Designing a minibinder against a Streptomyces DnaB-like helicase C-terminal domain-containing protein

Target sequence: MTAAAGTRETTTRKLRSAEIATGLSDFDALAGPIPRQHVTVVAARTSAGATAFALGVARHNDEIGHQAAFASFESGTNTIMGNLVAATTSVNTDRPLSINPGRRARIDRTRKALEQSRLLLWSRAGKPGKWAFAHLMKQLAAQPELDLVVMDGYSQAAYGEPSEGATFAALQRLARERDVAVLVTAHLTPDEDAPETDPPALSDLRLMEGPVAEARNAVLLHRPDRNGAVPQRRGEVDLIAVGGWQDTGSATVRFEPEYHRFVDLPNT

Starting binder: MPDSSLMLRVNGRYIEVEVFDNDDGGVSFKVIMSKNGNKITPSKSKVKDKDAKEALTEALEKLADEFGLSEEEIEDIAEVFLD

Structure prediction before any mutation:
């Protein structure tokens, strides 16, 4: 990666305007774009922020002019809209007593703007049903333009699939046929022999059930201070690029759970 | 608290459909538009699960002109909640 002896050989990678970015500068520079025509897996242990990361990717690409869709099988409509508003306004909407009239007005304007934006939101929460994924795919097929599909909750989406792996295969077909990037979230299988303070690795992805274990590209999220054991890294998350990225490695960012978002670390 | 929900965009507006299982074995529905949306509780009835699709379909048909829903869209939405 970086050359020794005071010469930096790591290129400053710029993504082209047509490429799909995470919007987190250090990760984008390290790993390159989220590839079109492939399914990329965001895999995380509990509470590492996979949903917030994936929603942030959808939000970023909508903001820069791509046609993005965010589909959740885990979160209901109020949660998704509330998270988007909090991330955009920097207002912690989980603390209603702190919301004054000025903040309330900004929240309302932001919600209206999101409802009028090109960002496509879809969610099916609650009892699992075998028709929900087919309905999502029909909605996506009807879109005349599509650049990025983010699907939150792979296991729920695959509920009742007609054959093992049919859901993942349909997403791969969508990615190829529409020349779109597809990003899905999945929960890492716990490794009882390893402490959760160890960062996940490619081998942890390979222990998962079903086709997500064999994904070409993945981002593994690691939150080193999830339980207070590493206080000097409070608020930090490592985004670990594994698989067929342009380069593999780790980029550190900040997770702000009160605003349901990831942000770059400050420049130094 | 709904037992399940669906949100999607139809004709430039977000629609939320909420389904509630009633204590007596029936189901109830709300259809909500995104902002300042009409909250409509179409009916609460004693229906078995196999009849819930018909009840939701009927509720959506009453709102079809307001939301610009086609017959195909109504059937698709209703199927999401039922086998």
């Amino acid at each position: 990666m970086t050359a020794a002896a005071g010469t930096r050989e790591t290129t400053t990678r710029k993504l082209r305007s047509a490429e799909i970015a995470t919007g987190l500068s250090d990760f984008d520079a390290l790993a390159g774009p989220i590839p079109r025509q492939h399914v990329t897996v965001v895999a995380a242990r509990t509470s590492a922020g996979a949903t917030a990361f994936a929603l942030g990717v959808a939000r970023h690409n909508d903001e820069i002019g791509h046609q993005a869709a965010f589909a959740s099988f885990e979160s209901g409509t109020n949660t998704i809209m509330g998270n988007l508003v909090a991330a955009t306004t920097s207002v912690n909407t989980d603390r209603p007593l702190s919301i004054n009239p000025g903040r309330r007005a900004r929240i309302d304007r932001t919600r209206k703007a999101l409802e009028q934006s090109r960002l496509l939101l879809w969610s099916r929460a609650g009892k699992p049903g075998k028709w929900a994924f087919a309905h999502l795919m029909k909605q996506l097929a009807a879109q005349p333009e599509l650049d990025l599909v983010v699907m939150d909750g792979y296991s729920q989406a695959a509920y009742g699939e007609p054959s093992e792996g049919a859901t993942f295969a349909a997403l791969q077909r969508l990615a190829r046929e529409r020349d779109v990037a597809v990003l899905v979230t999945a929960h890492l299988t716990p490794d009882e022999d390893a402490p959760e303070t160890d960062p996940p690795a490619l081998s942890d992805l390979r222990l998962m059930e079903g086709p997500v274990a064999e994904a070409r590209n993945a981002v593994l999220l690691h939150r080193p201070d999830r339980n207070g054991a590493v206080p000097q890294r409070r608020g930090e998350v490592d985004l670990i690029a594994v698989g067929g990225w342009q380069d593999t490695g780790s980029a550190t960012v900040r997770f702000e759970p009160e605003y349901h978002r990831f942000v770059d670390l400050p420049n130094t | 608290m709904p037992d399940s929900s669906l949100m999607l965009r139809v004709n430039g507006r977000y629609i939320e459909v909420e389904v509630f299982d009633n204590d007596d074995g029936g189901v109830s529905f709300k259809v909500i538009m995104s902002k300042n949306g009409n909250k409509i509780t179409p009916s609460k009835s004693k229906v078995k699960d196999k009849d819930a699709k018909e009840a939701l379909t009927e509720a959506l048909e009453k709102l079809a002109d307001e939301f610009g829903l086609s017959e195909e869209e109504i059937e698709d939405i209703a199927e999401v909640f039922l086998d």

All structures and binding outcomes here are computed predictions, and none was measured in an assay.

1. The first step combined L8→V and D21→E in the binder. L8, on strand 1, grazed target L121, W122, H135 and Q139, while D21, on strand 2, formed a salt bridge with target K127. When these edits were introduced, predicted binding was greatly weakened. V8 no longer reached H135 and E21 made no steady contact, so either edit could have been responsible.

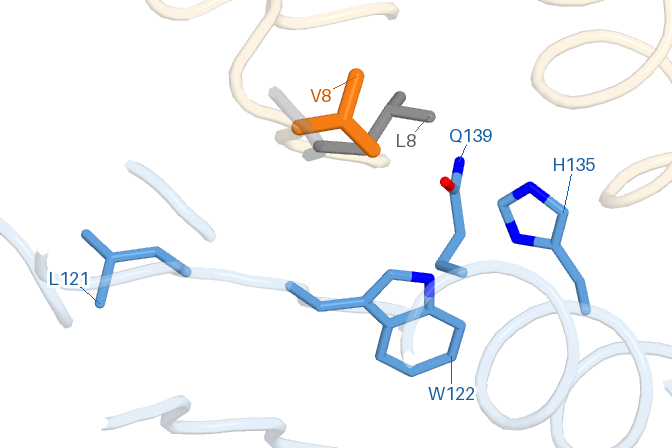
L8→V near target L121, W122, H135 and Q139, with the old side chain gray, the new one orange and target residues blue. Here and below, any dashes link polar atoms that lie close in one sampled model; the text counts only contacts that most of the models share.

2. Next came L6→E and F81→K, again in the starting design. L6, on strand 1, packed against target W122, R124 and H135, and F81, on helix 2, rested on R124. The variant behaved as a severely compromised binder in the prediction, with no reliable pose. Burying a carboxylate against tryptophan or placing lysine beside arginine could each have been costly.

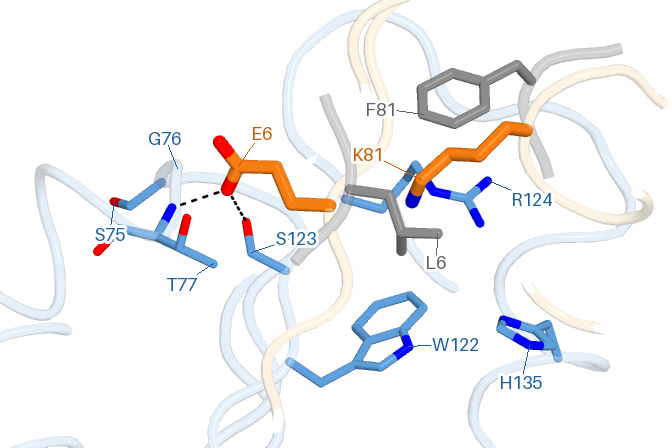
L6→E and F81→K, with target W122, R124 and H135.

3. L6→F changed only the leucine lying against target W122, R124 and H135. The edit was a large loss for predicted binding, and no dependable complex emerged. Phenylalanine is also hydrophobic, so the site probably could not accommodate its larger, rigid ring.

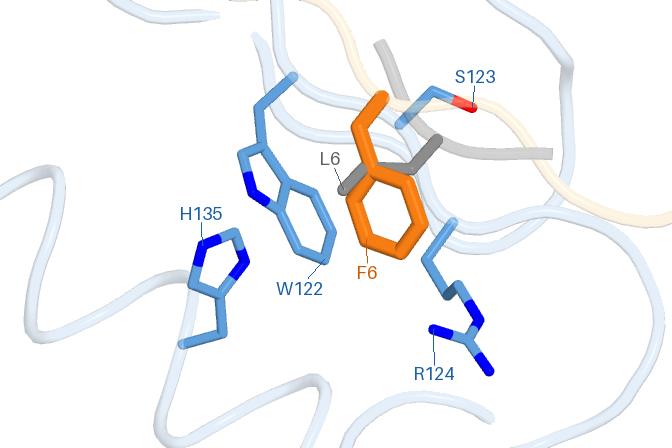
L6→F beside target W122, R124 and H135.

4. V10→Q replaced a strand 1 valine that had no steady target contact. With this edit, the modelled association seemed to improve, and the variant became the best design so far. Q10 packed against target R118 and L120 and hydrogen-bonded to Q143 and the R118 backbone. Its longer, amide-tipped side chain apparently reached polar partners unavailable to valine. Later steps carried Q10 forward.

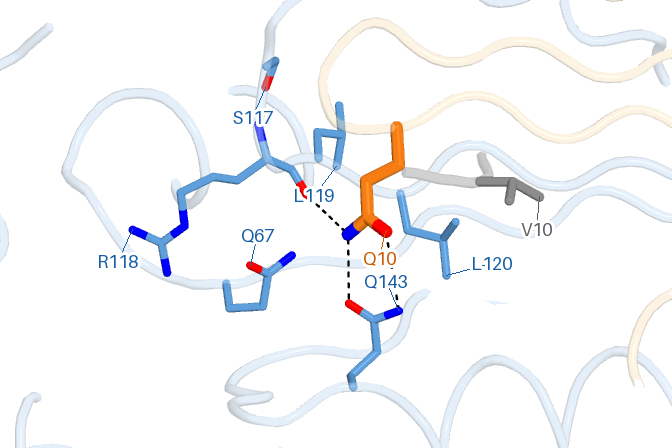
V10→Q near target R118, L120 and Q143, with the old binder laid onto the new pose.

5. Q10→Y was paired with I77→N. Q10 held the contacts just described, while I77, on helix 2, only brushed target H135. When both entered the best design so far, predicted binding fell sharply and no credible pose remained. Tyrosine may have disrupted the amide's hydrogen bonds, or asparagine the binder's own hydrophobic packing.

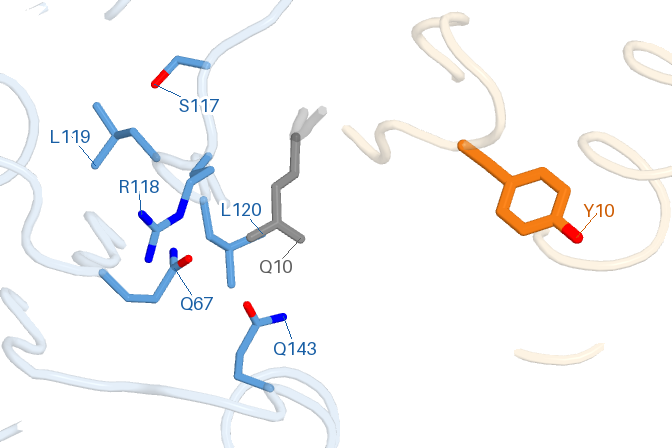
Q10→Y near target R118, L120 and Q143, with the variant laid onto the earlier design's pose.

6. This step joined D21→E and F81→Y. D21 paired with target K127, and F81 now barely reached target R124. The variant was predicted to be a poorer binder. E21 kept the salt bridge this time, and Y81 made no steady contact. Binder E79 left target W131 for K138, but the contacts did not identify which edit was at fault.

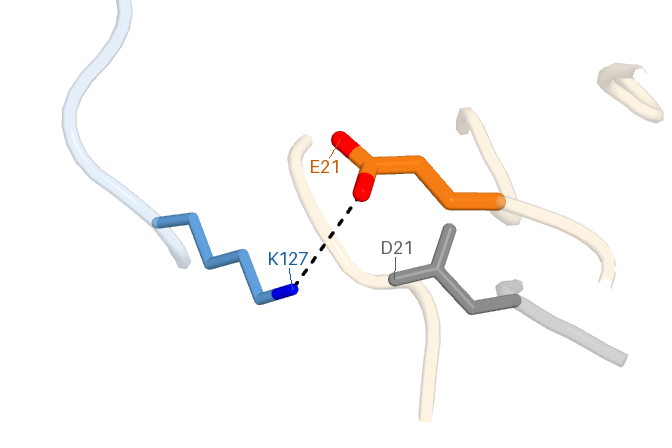
D21→E beside target K127.

7. R9→L came with L82→D. R9, on strand 1, packed against target M81, E115 and L121 and shared a backbone hydrogen bond with L121, whereas L82, on helix 2, grazed target W131. The pair was a heavy loss for predicted binding and yielded no trustworthy pose. A new charge near the tryptophan was a plausible cause, though R9→L could not be excluded.

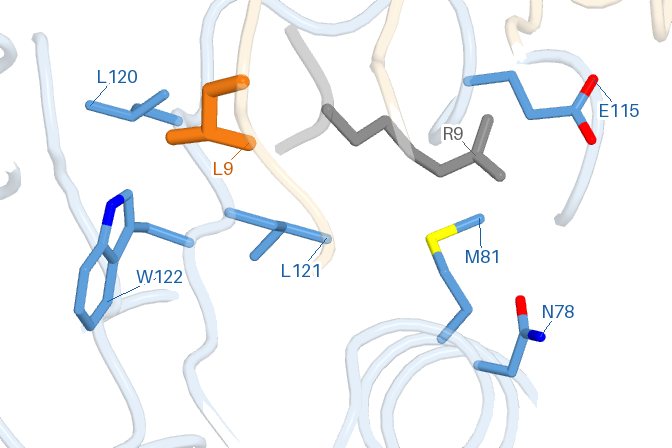
R9→L near target M81, E115 and L121, with the variant laid onto the earlier design's pose.

8. R9→M accompanied D76→N. R9 lay across target M81, E115 and L121, and D76, on helix 2, packed and formed a salt bridge with target K138. With these edits, the modelled association seemed to hold. M9 preserved arginine's contacts, and N76 packed against K138 and hydrogen-bonded to it. Neither original charge appeared essential.

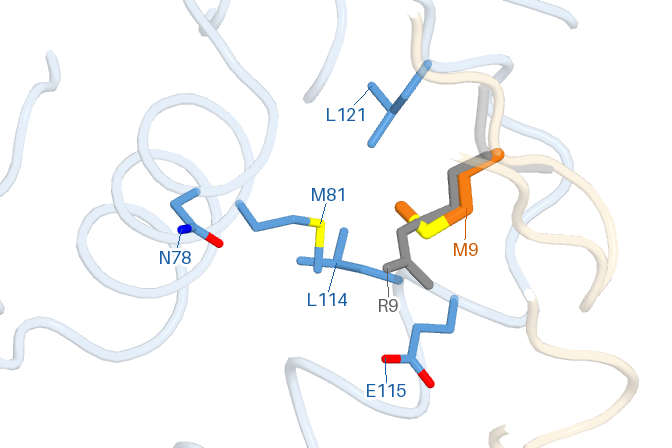
R9→M near target M81, E115 and L121.

9. N11→R was combined with F81→V. N11, in a loop, made a backbone hydrogen bond with target S117, and F81 skimmed target R124. Their introduction left predicted binding essentially unchanged. R11 traded its bond for packing on target P144, while V81 still skimmed R124. Binder L6 and V80 gained contacts with R124, and E72 with target K138, but R9 and Q10 lost some, so gains and losses may have cancelled.

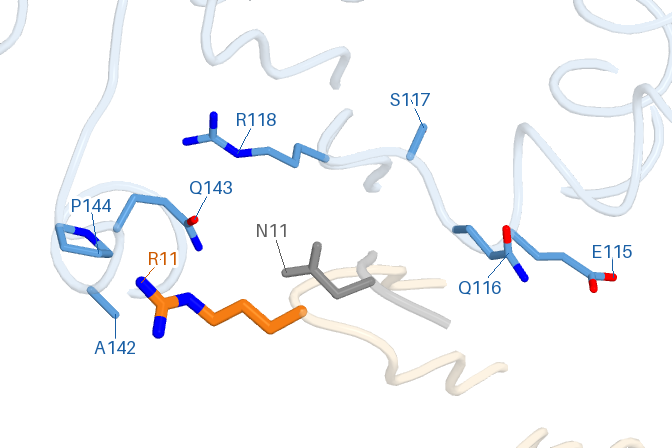
N11→R near target S117, R118 and P144.

10. L8→I altered a residue that now packed against target W122 and Q139. The variant behaved, in the model, as a binder equivalent to the best design so far. I8 kept W122 but lost Q139, suggesting that the latter contact mattered little.

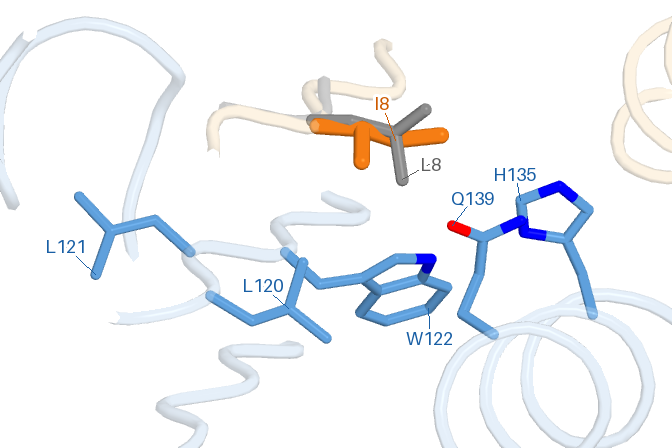
L8→I beside target W122 and Q139.

11. E16→D shortened a strand 2 residue that had no steady target contact in the best design so far. The edit was predicted to be binding-neutral. D16 settled against target T77, a contact that apparently added little.

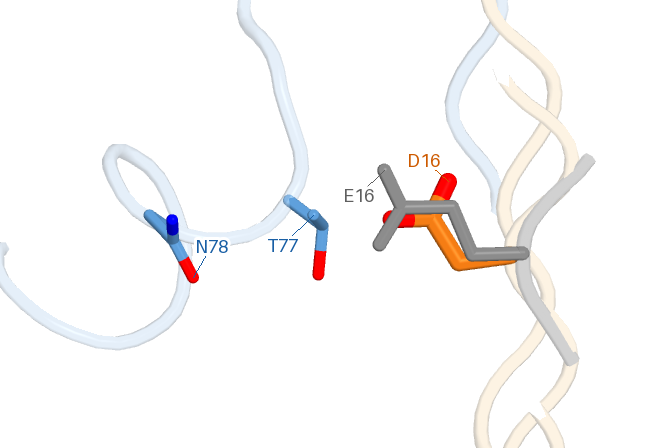
E16→D near target T77 and N78.

12. R9→Y and D21→V replaced the arginine on target M81, E115 and L121 and the aspartate paired with target K127. With both, the computed association seemed to hold. Y9 exchanged E115 for target L114 and kept the backbone bond to L121, while V21 made no steady contact. The K127 salt bridge therefore looked dispensable, unless tyrosine compensated for it.

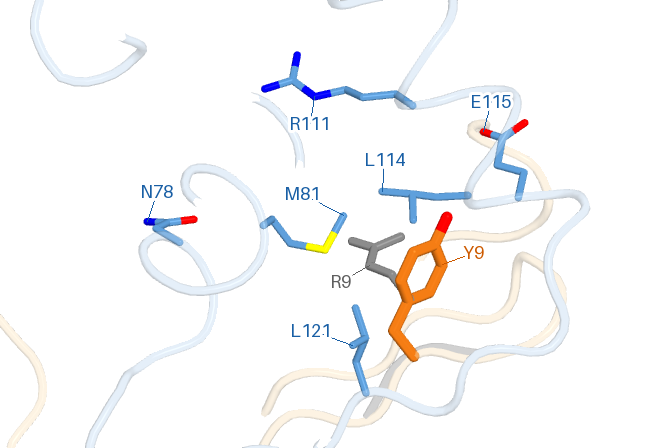
R9→Y near target M81, L114 and L121.

13. G12→P changed a loop glycine whose backbone hydrogen-bonded to the backbone of target E115. When it was introduced, predicted binding was drastically weakened, leaving no convincing pose. Proline lacks a backbone NH and cannot adopt many of glycine's conformations, so it probably broke that bond or distorted the turn.

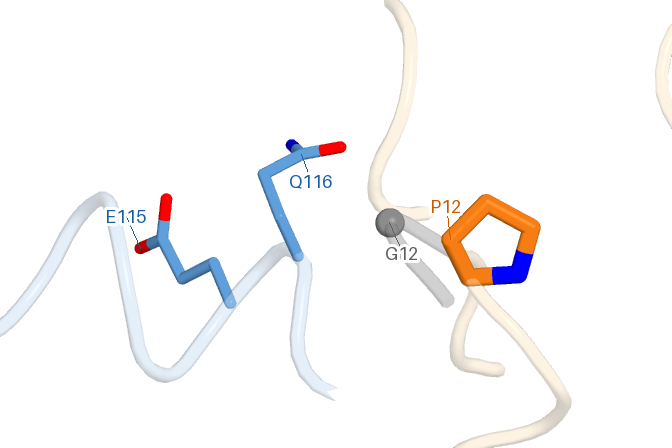
G12→P near target E115 and Q116, with the variant laid onto the earlier design's pose.

14. D21→Q was tried with V80→M. D21 paired with target K127, and V80, on helix 2, nestled against target R124, A132 and H135. The variant behaved as a compromised binder in the prediction. Q21 lost the salt bridge, and M80 kept H135 but exchanged R124 and A132 for target W131. Since step 12 had tolerated losing that bridge, methionine's fit was the likelier problem, although it was not tested alone.

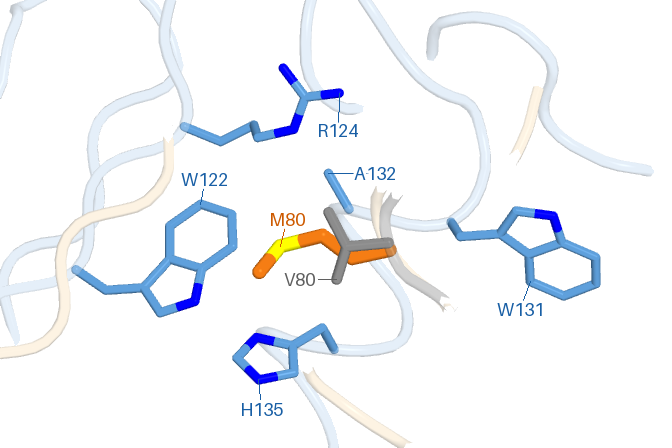
V80→M among target R124, W131, A132 and H135.

15. D76→S removed the aspartate that packed and paired with target K138. The edit was a loss for predicted binding. S76 hydrogen-bonded to target Q139 and, through its backbone, to H135, while binder E79 turned from target W131 to K138. Serine was probably too short to engage K138 as aspartate and asparagine had.

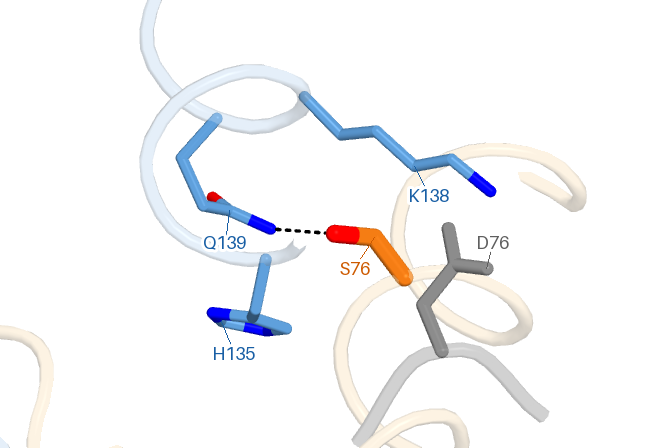
D76→S near target H135, K138 and Q139.

16. E79→W and F81→Q both lay on helix 2, where E79 packed against target W131 and F81 grazed target R124. With these edits, the modelled association seemed to hold steady. W79 stayed against W131, and Q81 hydrogen-bonded to R124. Neither the larger ring nor the added bond brought an evident net benefit.

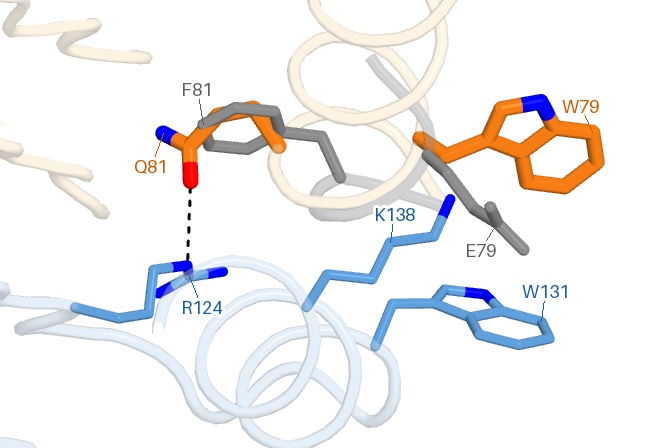
E79→W and F81→Q, with target R124, W131 and K138.

17. R9→Q was paired with F81→V. R9 contacted target M81, E115 and L121, and F81 lightly touched target R124. When both were introduced, predicted binding improved, and the variant became the best design so far. Q9 lost M81 but kept E115, L121 and the backbone bond, while V81 still only brushed R124. As in step 9, binder L6 and V80 gained contacts with R124, and E72 with target K138, this time with Q10's bonds intact. A smaller residue at 81 may have let helix 2 settle better, but neither edit was isolated.

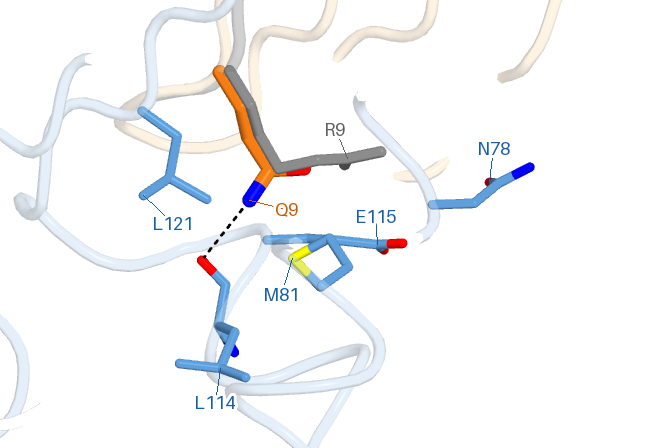
R9→Q near target M81, E115 and L121.

The best design overall carried V10→Q, R9→Q and F81→V. It had a confidently modelled interface and was predicted to bind far better than the start.

Final binder: MPDSSLMLQQNGRYIEVEVFDNDDGGVSFKVIMSKNGNKITPSKSKVKDKDAKEALTEALEKLADEFGLSEEEIEDIAEVVLD

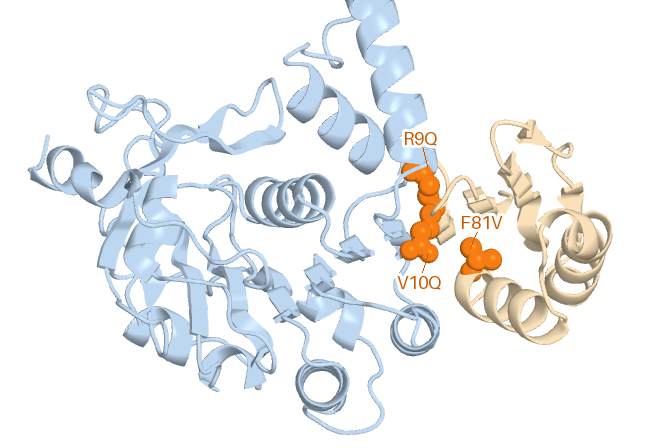
The final complex, with the target pale blue, the binder pale orange and side chains that differ from the start as orange spheres.

The predictions favored a binder whose first strand paired, backbone to backbone, with target L121, S123 and A125, followed by a loop bonded to target S117 and E115. On that strand they favored leucine at 6 against target W122, R124 and H135, leucine or isoleucine at 8, and glutamine at 10 to reach target R118 and Q143. Binder position 9 accepted arginine, methionine, tyrosine or glutamine, and the loop did best with its glycine at 12.

On helix 2, the predictions favored compact valine at 80 against target R124, A132 and H135, and aspartate or asparagine at 76 to engage target K138. Valine at 81 was favored together with glutamine at 9. The clearest changes to avoid were phenylalanine at 6, proline at 12 and serine at 76, each unfavorable alone. The other losses, including those with glutamate at 6, tyrosine at 10, methionine at 80 or aspartate at 82, came from paired edits and remained less certain warnings.